# Fitting a nanobody to a bacterial CMP/dCMP deaminase, substitution by substitution

The most distinctive residue of this site is an arginine, on a loop it shares with two aspartates. The target is a zinc-binding CMP/dCMP deaminase from bacteria, and around that charged loop it offers a greasier surface of proline, leucine and tyrosine. The binder is a nanobody. The structures were modelled, and every effect was judged by computation from the predicted interface, not by experiment.

Target sequence: MDNIIFMLAALAQSRKALPECLPNPPVGCVNVDVQEIVAQGYTQVPGKHHAEADALKRIQGKGFNFLKMYVTLEPCSFHGRTPACALAIAEDCRIHEIYVSILDPDPRNNGQGLDILRKAGKTVYVGLCANEVNTFLNQYLLR

Starting nanobody sequence: QVQLQESGGGLVQAGGSLRLSCAASGNTYSIIDMGWYRQAPGKEREFVAAILGIDRTYYADSVKGRFTISRDNAKNTVYLQMNSLKPEDTAVYYCASGYDDYWGQGTQVTVSS

Here is the predicted structure of the unmutated complex.
Amino acid sequence: MDNIIFMLAALAQSRKALPECLPNPPVGCVNVDVQEIVAQGYTQVPGKHHAEADALKRIQGKGFNFLKMYVTLEPCSFHGRTPACALAIAEDCRIHEIYVSILDPDPRNNGQGLDILRKAGKTVYVGLCANEVNTFLNQYLLR
Amino acid sequence: QVQLQESGGGLVQAGGSLRLSCAASGNTYSIIDMGWYRQAPGKEREFVAAILGIDRTYYADSVKGRFTISRDNAKNTVYLQMNSLKPEDTAVYYCASGYDDYWGQGTQVTVSS
Repeated sequence: MDNIIFMLAALAQSRKALPECLPNPPVGCVNVDVQEIVAQGYTQVPGKHHAEADALKRIQGKGFNFLKMYVTLEPCSFHGRTPACALAIAEDCRIHEIYVSILDPDPRNNGQGLDILRKAGKTVYVGLCANEVNTFLNQYLLR
Repeated sequence: QVQLQESGGGLVQAGGSLRLSCAASGNTYSIIDMGWYRQAPGKEREFVAAILGIDRTYYADSVKGRFTISRDNAKNTVYLQMNSLKPEDTAVYYCASGYDDYWGQGTQVTVSS
């Protein structure tokens, strides 16, 4: 299934984040136009781009009508020194559908990122490739 | 807002030891994921060690076996025990909080040969 392929591509991106993303979780993101990955991103060092922002930077200034975003962890609803990724995605008119693998169990997020996206009119799907993503990601999440 | 304050840096001879502290204050959660980074003059900041949750620890290859990260939850403080120090360990050491991306101001460690 094409959605599975794209989420597994996001998972592959997330592996590149280690160890420099720590203590932040290693997250990966891809943006898809029709059936083509047009941007990829992963969690940078603390204070730099999260995966979603990294992927969005790579398509800055480019026009797209309907992007699908695949991200391994729920976009953050807050960020201490930089704007929350969920808000940045919510404000991007090019992105219409977001596939999220794992809900962020951090009590500061824990569904609030999804709420921001849905309130902005985005279609959000949760759970794609959850077993595969969680096998890698779970050890880095705040529980 | 979380505030981070490093301490414990200084001048030490090669082979010596130092213990760095990173105290977190302000509106902190019960457990904060924390990391140590370092930056030598003219170089990029590089990862040193991280502690996630209660006791999950991760280390850069260059410090494994010599450095130990630990925490005291009652004091909201993370420690970096640095043993068998080498001149190559000379740097400003920074702590960082996870998710919030706060950094401390840094503490200088100088290892003389």

Both chains are numbered sequentially, so nanobody positions don't follow an antibody scheme. The arginine is target R108; the aspartates are D104 and D106. In the starting model, binder Y99 (CDR3) hydrogen-bonded to D104 and packed against D106 and R108, while binder D100 formed a salt bridge with R108. CDR2 covered target L22, P23 and Y140. This was the first baseline.

## 1. L52F and R56L

Following L52F and R56L, both in CDR2, the complex with the target was predicted to be less stable, so the baseline stayed. L52 had packed on target P23 and Y140; F52 kept Y140 but exchanged P23 for L22. R56 had hydrogen-bonded to the backbone of Q139 and L141, whereas L56 only packed on Q139. Leucine cannot make those polar contacts, which may have contributed, but the pair was not separated.

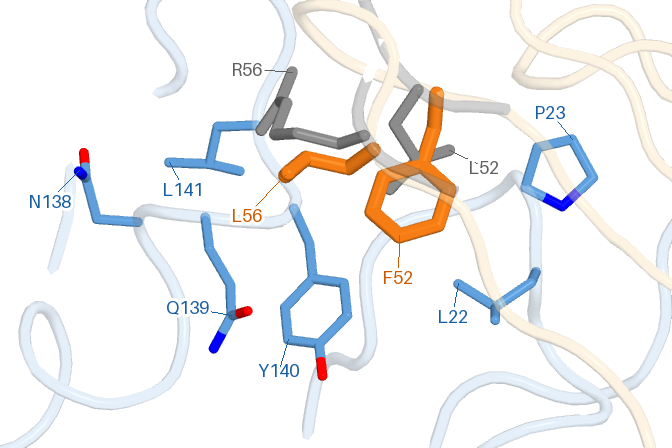
Close-up of L52F and R56L, old side chains gray and new ones orange, with target residues L22, P23, N138, Q139, Y140 and L141 in blue. The close-ups each come from a single predicted structure, whose polar contacts are dashed; the text goes by what most predictions agree on, which may be fewer bonds.

## 2. A50W, Y99T and D100I

Evaluated A50W (CDR2) with Y99T and D100I (CDR3). This binder was predicted to bind far more weakly than the baseline, which was kept. A50 had packed on target L22, Y99 had reached D104 and N109, and D100 had paired with R108. The model gave no trustworthy placement for the mutant, so its new contacts can't be read. Isoleucine has no charge to offer R108, a plausible part of the loss, but the three substitutions can't be ranked.

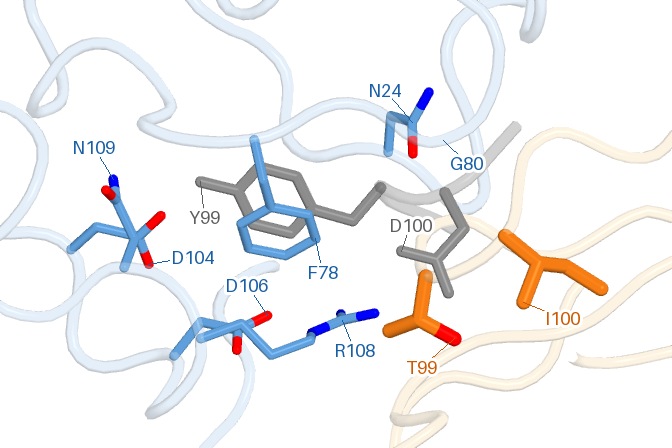
Close-up of Y99T and D100I, with the variant laid onto the earlier design's pose and target residues N24, F78, G80, D104, D106, R108 and N109 drawn.

## 3. I32R, D33N and D101G

For binding to the target, I32R and D33N (CDR1) with D101G (CDR3) were predicted to be harmful, and the baseline held. R32 gained packing on target L142 and a hydrogen bond to the backbone of R143, while N33 stayed at the edge of the contact, as D33 had. D101 had hydrogen-bonded to N24 and packed on P46 and G47; G101 lost all of that. Glycine has no side chain to replace those contacts, so D101G is a reasonable suspect, though not a proven one.

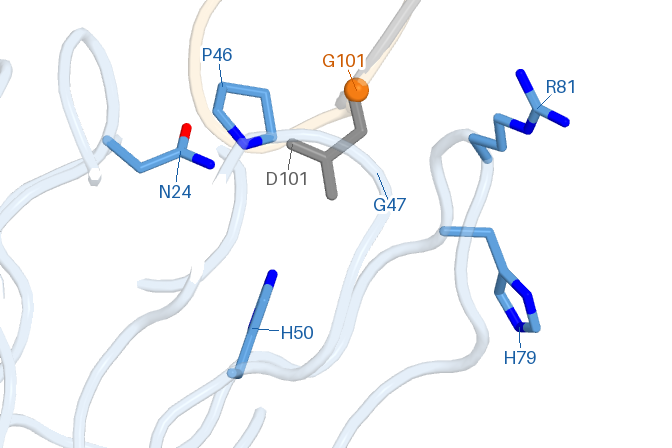
Close-up of D101G, with target residues N24, P46, G47, H50, H79 and R81 drawn.

## 4. G98A and Y99R

Following G98A and Y99R, neighbors in CDR3, the complex with the target was predicted to be more stable, and this mutant became the baseline. A98 packed on target P23, where G98 had only been nearby. R99 kept its backbone hydrogen bond to N24 and its packing on F78, and replaced tyrosine's other contacts with salt bridges to D104 and D106. Opposite charges probably suit this spot, but the gain belongs to the pair.

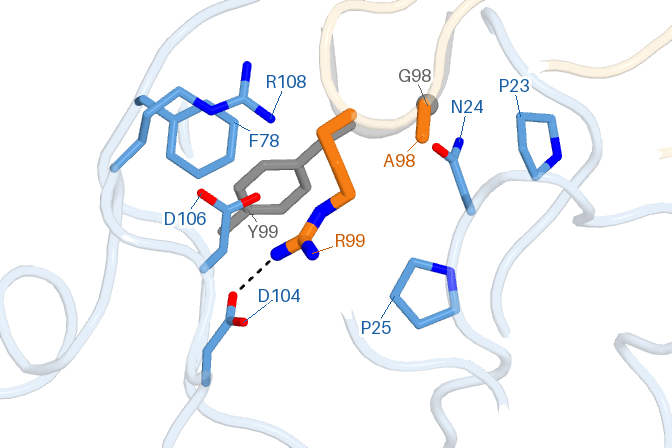
Close-up of G98A and Y99R, with target residues P23, N24, P25, F78, D104, D106 and R108 drawn.

## 5. Y29E

Evaluated Y29E, in CDR1. This binder was predicted to bind about as strongly as the baseline, which was not replaced. Y29 had packed on target R108; E29 made no steady contact, despite carrying the charge opposite to arginine's. The lost packing was apparently worth little in this context.

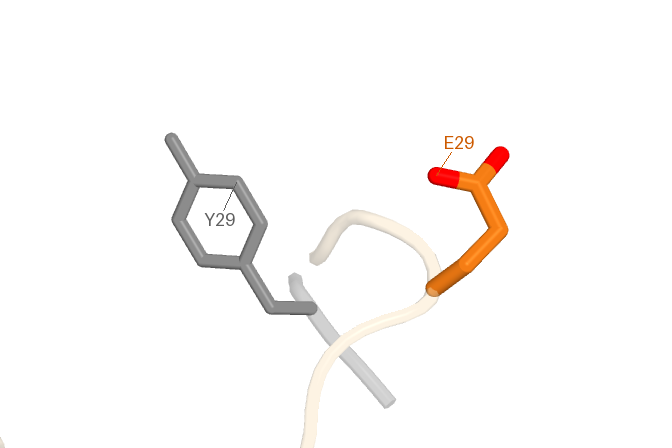
Close-up of Y29E, with the old binder laid onto the new pose and no target residue close enough to be drawn.

## 6. A50W and Y58H

For binding to the target, A50W and Y58H, both in CDR2, were predicted to be severely harmful, so neither was carried forward. A50 had packed on target L22, and Y58 on L22 and Y140. The modelled placement of the mutant was again too uncertain to interpret. Tryptophan is much bulkier than alanine and may not have fitted against L22, but Y58H could have contributed too.

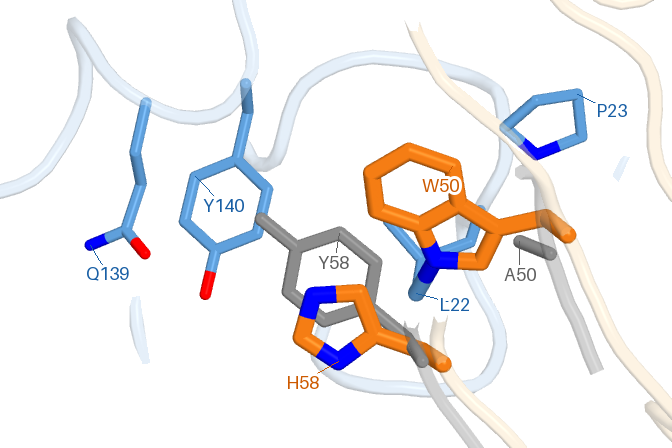
Close-up of A50W and Y58H, with target residues L22, P23, Q139 and Y140 drawn.

## 7. D33N

Following D33N, in CDR1, the complex with the target was predicted to be more stable, and N33 joined the baseline. D33 had sat near target P23 and L142 without firm contact; N33 packed on L142. Elsewhere, Y29 gained P107 and R56 gained Q139, while D101 lost G47 and T82. Dropping a negative charge beside a greasy leucine is a likely reason.

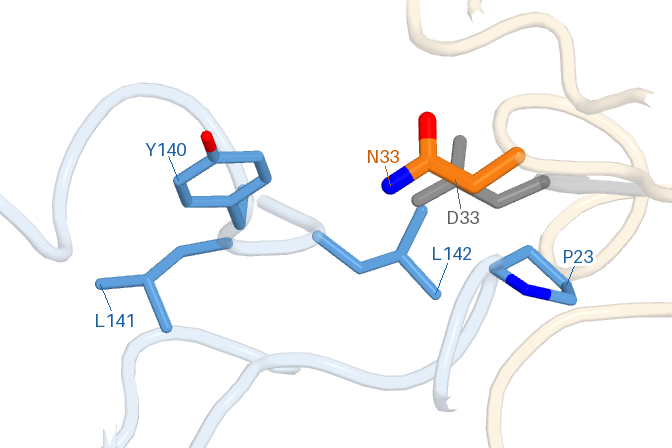
Close-up of D33N, with target residues P23, Y140, L141 and L142 drawn.

## 8. Y29F, S30G and G53R

Evaluated Y29F and S30G (CDR1) with G53R (CDR2). This binder was predicted to bind more strongly than the baseline and replaced it. F29 lost tyrosine's hydrogen bond to the backbone of target R143 but packed more widely, adding D106 and R108 to P107, L142 and R143. G30 stayed marginal, near R108. R53, where glycine had touched nothing, hydrogen-bonded to the backbone of N138 and L141, although it sat near the like-charged R143. The added contacts may explain the gain, which belongs to the trio.

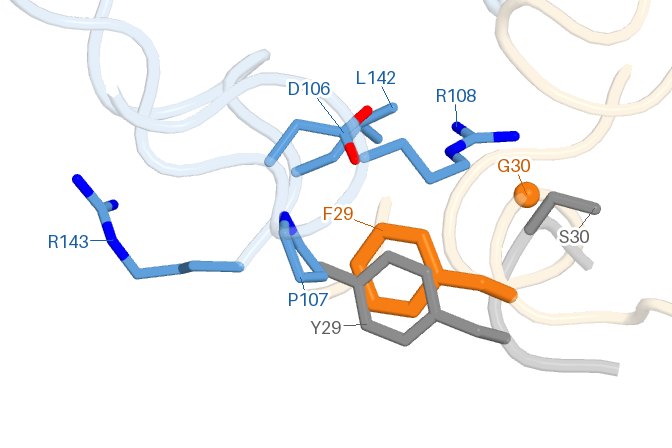
Close-up of Y29F and S30G, with target residues D106, P107, R108, L142 and R143 drawn.

## 9. N33D

For binding to the target, N33D was predicted to be severely harmful, and N33 stayed in the baseline. By now N33 hydrogen-bonded to the backbone of target P23 and Y140 and packed on P23 and L142. D33 kept only L142, and F29 lost P107, L142 and R143. As a single substitution this is clean evidence for asparagine over aspartate here, probably because the negative charge was poorly matched to its surroundings.

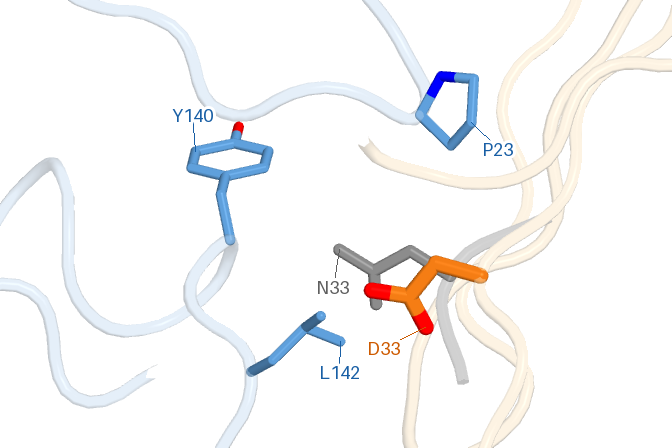
Close-up of N33D, with target residues P23, Y140 and L142 drawn.

## 10. N33R

Following N33R, the complex with the target was predicted to be far less stable, so the baseline was unchanged. R33 kept the hydrogen bonds to the backbone of target P23 and Y140 but lost the packing on P23 and L142. Nearby, R53 lost its hydrogen bonds to the backbone of N138 and L141. Arginine is larger than asparagine and charged, and was probably too disruptive here.

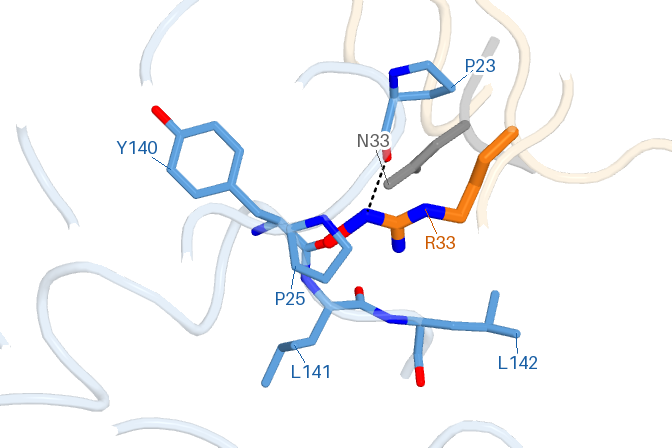
Close-up of N33R, with target residues P23, P25, Y140, L141 and L142 drawn.

## 11. R56K

Evaluated R56K, in CDR2. This binder was predicted to bind about as strongly as the baseline, which was retained. Both R56 and K56 hydrogen-bonded to target Q139, though lysine lost the packing on it. Both side chains are long and positively charged, so the near-tie is unsurprising.

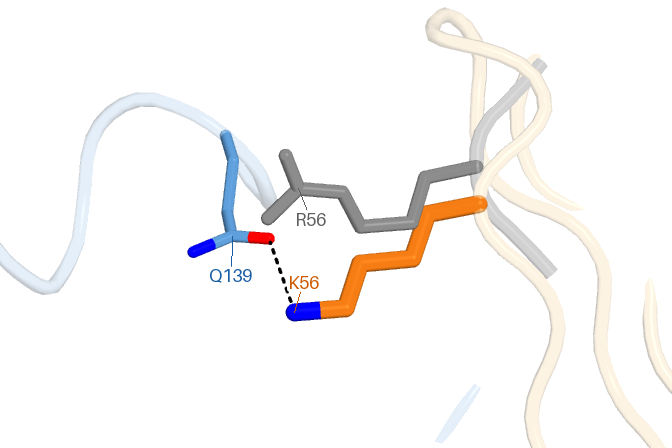
Close-up of R56K, with target residue Q139 drawn.

## 12. I32R

For binding to the target, I32R, in CDR1, was predicted to be beneficial, and this mutant became the baseline. I32 had packed on target L142; R32 instead hydrogen-bonded to the backbone of R143. D101 also gained packing on R81 and a hydrogen bond to T82. A polar side chain able to reach that backbone probably helped.

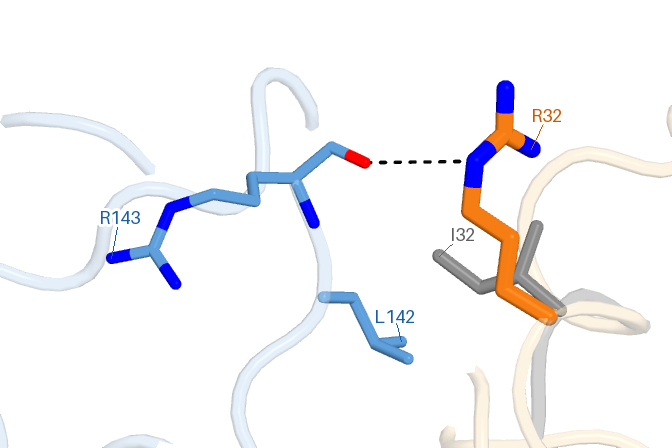
Close-up of I32R, with target residues L142 and R143 drawn.

## 13. R32L, Y58F and R99Y

Following R32L, Y58F and R99Y, the complex with the target was predicted to be about equally stable, and the baseline stayed. L32 lost the hydrogen bond to the backbone of target R143. F58 kept its packing on L22 and Y140 but lost the hydrogen bond to Y140. Y99 gave up the salt bridges to D104 and D106, yet hydrogen-bonded to D104 and packed on H50, D106 and R108. Tyrosine, polar and aromatic, seems a workable alternative to arginine at 99, though opposing effects within the trio could be hidden.

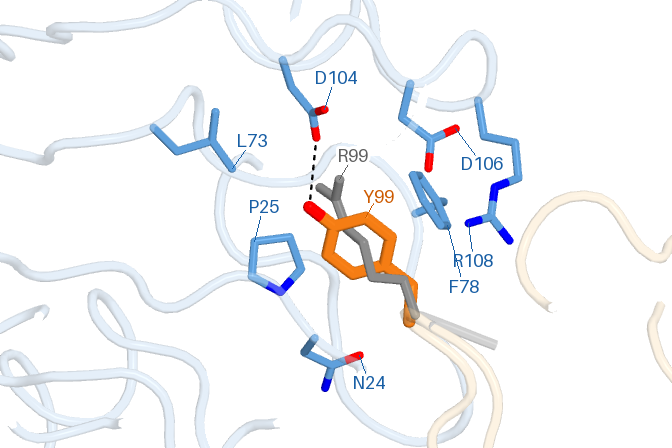
Close-up of R99Y, with target residues N24, P25, L73, F78, D104, D106 and R108 drawn.

## 14. F29Y, G30R and N33T

Evaluated F29Y, G30R and N33T, all in CDR1. This binder was predicted to bind far more weakly than the baseline, which was kept. Y29 lost every steady contact F29 had made. R30 hydrogen-bonded to the backbone of target R143, but R32 lost its own bond there. T33 kept only the packing on P23. Threonine is shorter than asparagine, which may have cost the hydrogen bonds, but blame can't be divided among the three.

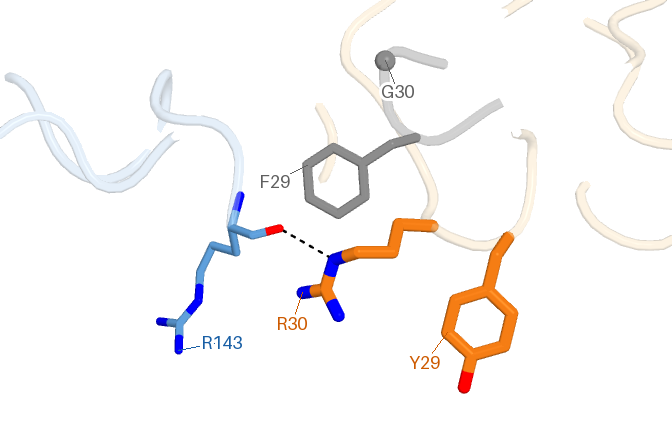
Close-up of F29Y and G30R, with the old binder laid onto the new pose and target residue R143 drawn.

## 15. S97T, D100E and D101N

For binding to the target, S97T, D100E and D101N, all in CDR3, were predicted to be harmful, so none was adopted. T97 stayed marginal near target P23 and N24, as S97 had, and E100 kept the salt bridge to R108. The visible change was at 101: D101 had contacted G80, R81 and T82, while N101 turned to G47. Losing a negative charge beside R81 may have hurt, but the trio was not separated.

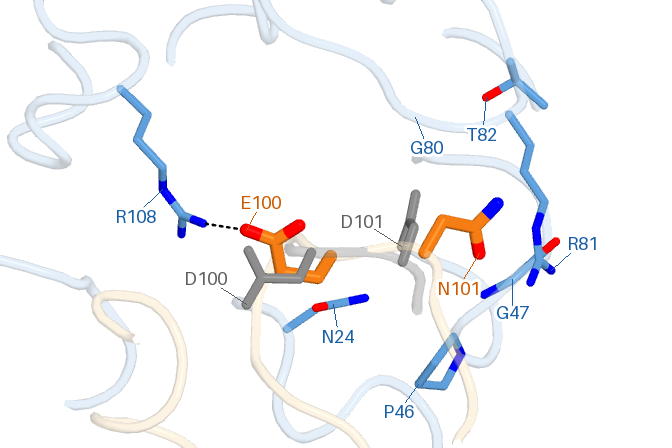
Close-up of D100E and D101N, with target residues N24, P46, G47, G80, R81, T82 and R108 drawn.

## 16. R53E

Following R53E, in CDR2, the complex with the target was predicted to be about equally stable, and R53 remained in the baseline. R53 had hydrogen-bonded to the backbone of target L141 and packed on R143; E53 packed on L142 instead. N33 also lost its contacts with P23. The contacts alone don't explain why the result was so even.

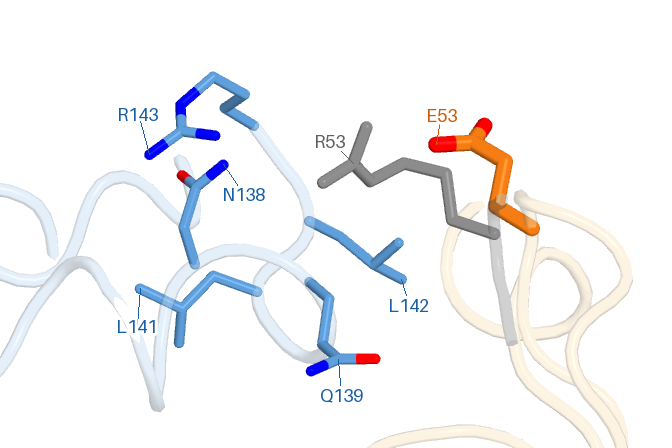
Close-up of R53E, with target residues N138, Q139, L141, L142 and R143 drawn.

## 17. F29I, A96F and R99G

Evaluated F29I (CDR1) with A96F and R99G (CDR3). This binder was predicted to bind more weakly than the baseline, which stood. I29 kept only target P107 and R108, and F96 added P46 to P23. G99 kept the backbone hydrogen bond to N24 but lost the salt bridges to D104 and D106. Glycine has no side chain to answer those aspartates, a likely but unisolated cause.

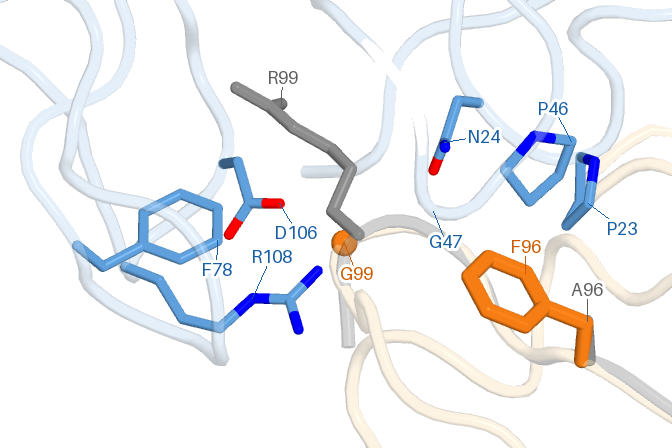
Close-up of A96F and R99G, with target residues P23, N24, P46, G47, F78, D106 and R108 drawn.

## 18. F29I

For binding to the target, F29I on its own was predicted to be inconsequential, and F29 was kept. F29 had packed on target D106, P107, R108, L142 and R143; I29 kept P107 and L142. Both side chains are greasy, and an aromatic ring does not seem essential here.

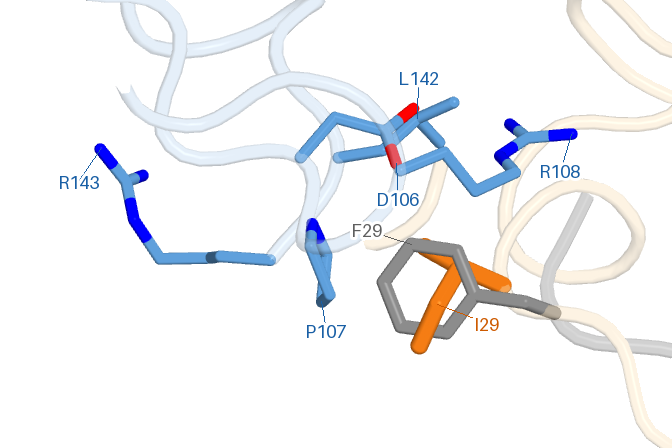
Close-up of F29I, with target residues D106, P107, R108, L142 and R143 drawn.

## The best design, and what this target wants

The best design was the mutant from trial 12, which combined Y29F, S30G, I32R, D33N, G53R, G98A and Y99R. It was predicted to bind far more strongly than the starting nanobody.

Final nanobody sequence: QVQLQESGGGLVQAGGSLRLSCAASGNTFGIRNMGWYRQAPGKEREFVAAILRIDRTYYADSVKGRFTISRDNAKNTVYLQMNSLKPEDTAVYYCASARDDYWGQGTQVTVSS

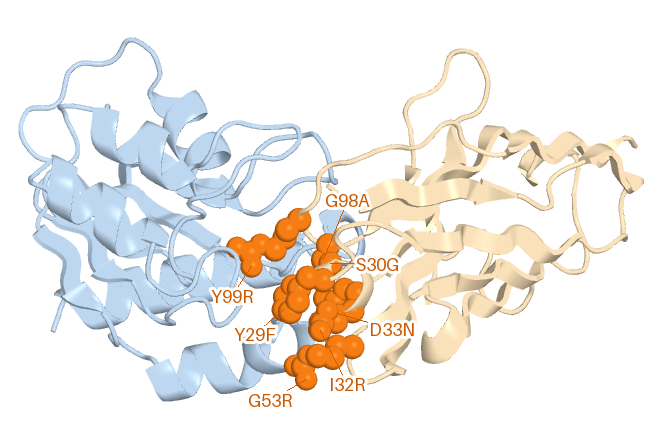
The whole final complex, with the target pale blue, the binder pale orange and the side chains that differ from the start shown as orange spheres.

The clearest lesson concerned binder position 33, facing target P23, Y140 and L142. The predictions favored asparagine; aspartate and arginine were each far worse as single substitutions, and threonine failed in a combination.

At position 99, facing D104 and D106, they favored a side chain that can answer the aspartates. Arginine and tyrosine both served, whereas threonine and glycine appeared only in losing combinations. Next to it, D100 kept a salt bridge to R108 in the best design, and D101 contacted G80, R81 and T82. Every change at either position came in a losing group, so keeping both aspartates is prudent, not proven.

In CDR2, a small residue at 50 against L22 looks safest, since both combinations containing tryptophan collapsed. An aromatic at 58 suits L22 and Y140, and a long, positively charged residue at 56 suits Q139. Position 53 tolerated either charge.

In CDR1, arginine at 32 helped on its own in a late background, though leucine in a combination cost nothing visible. Position 29 was forgiving: glutamate and isoleucine each scored about level with the residue they replaced. What to avoid, then, is charge or bulk at 33, bulk at 50, and giving up the charged CDR3 contacts without a replacement.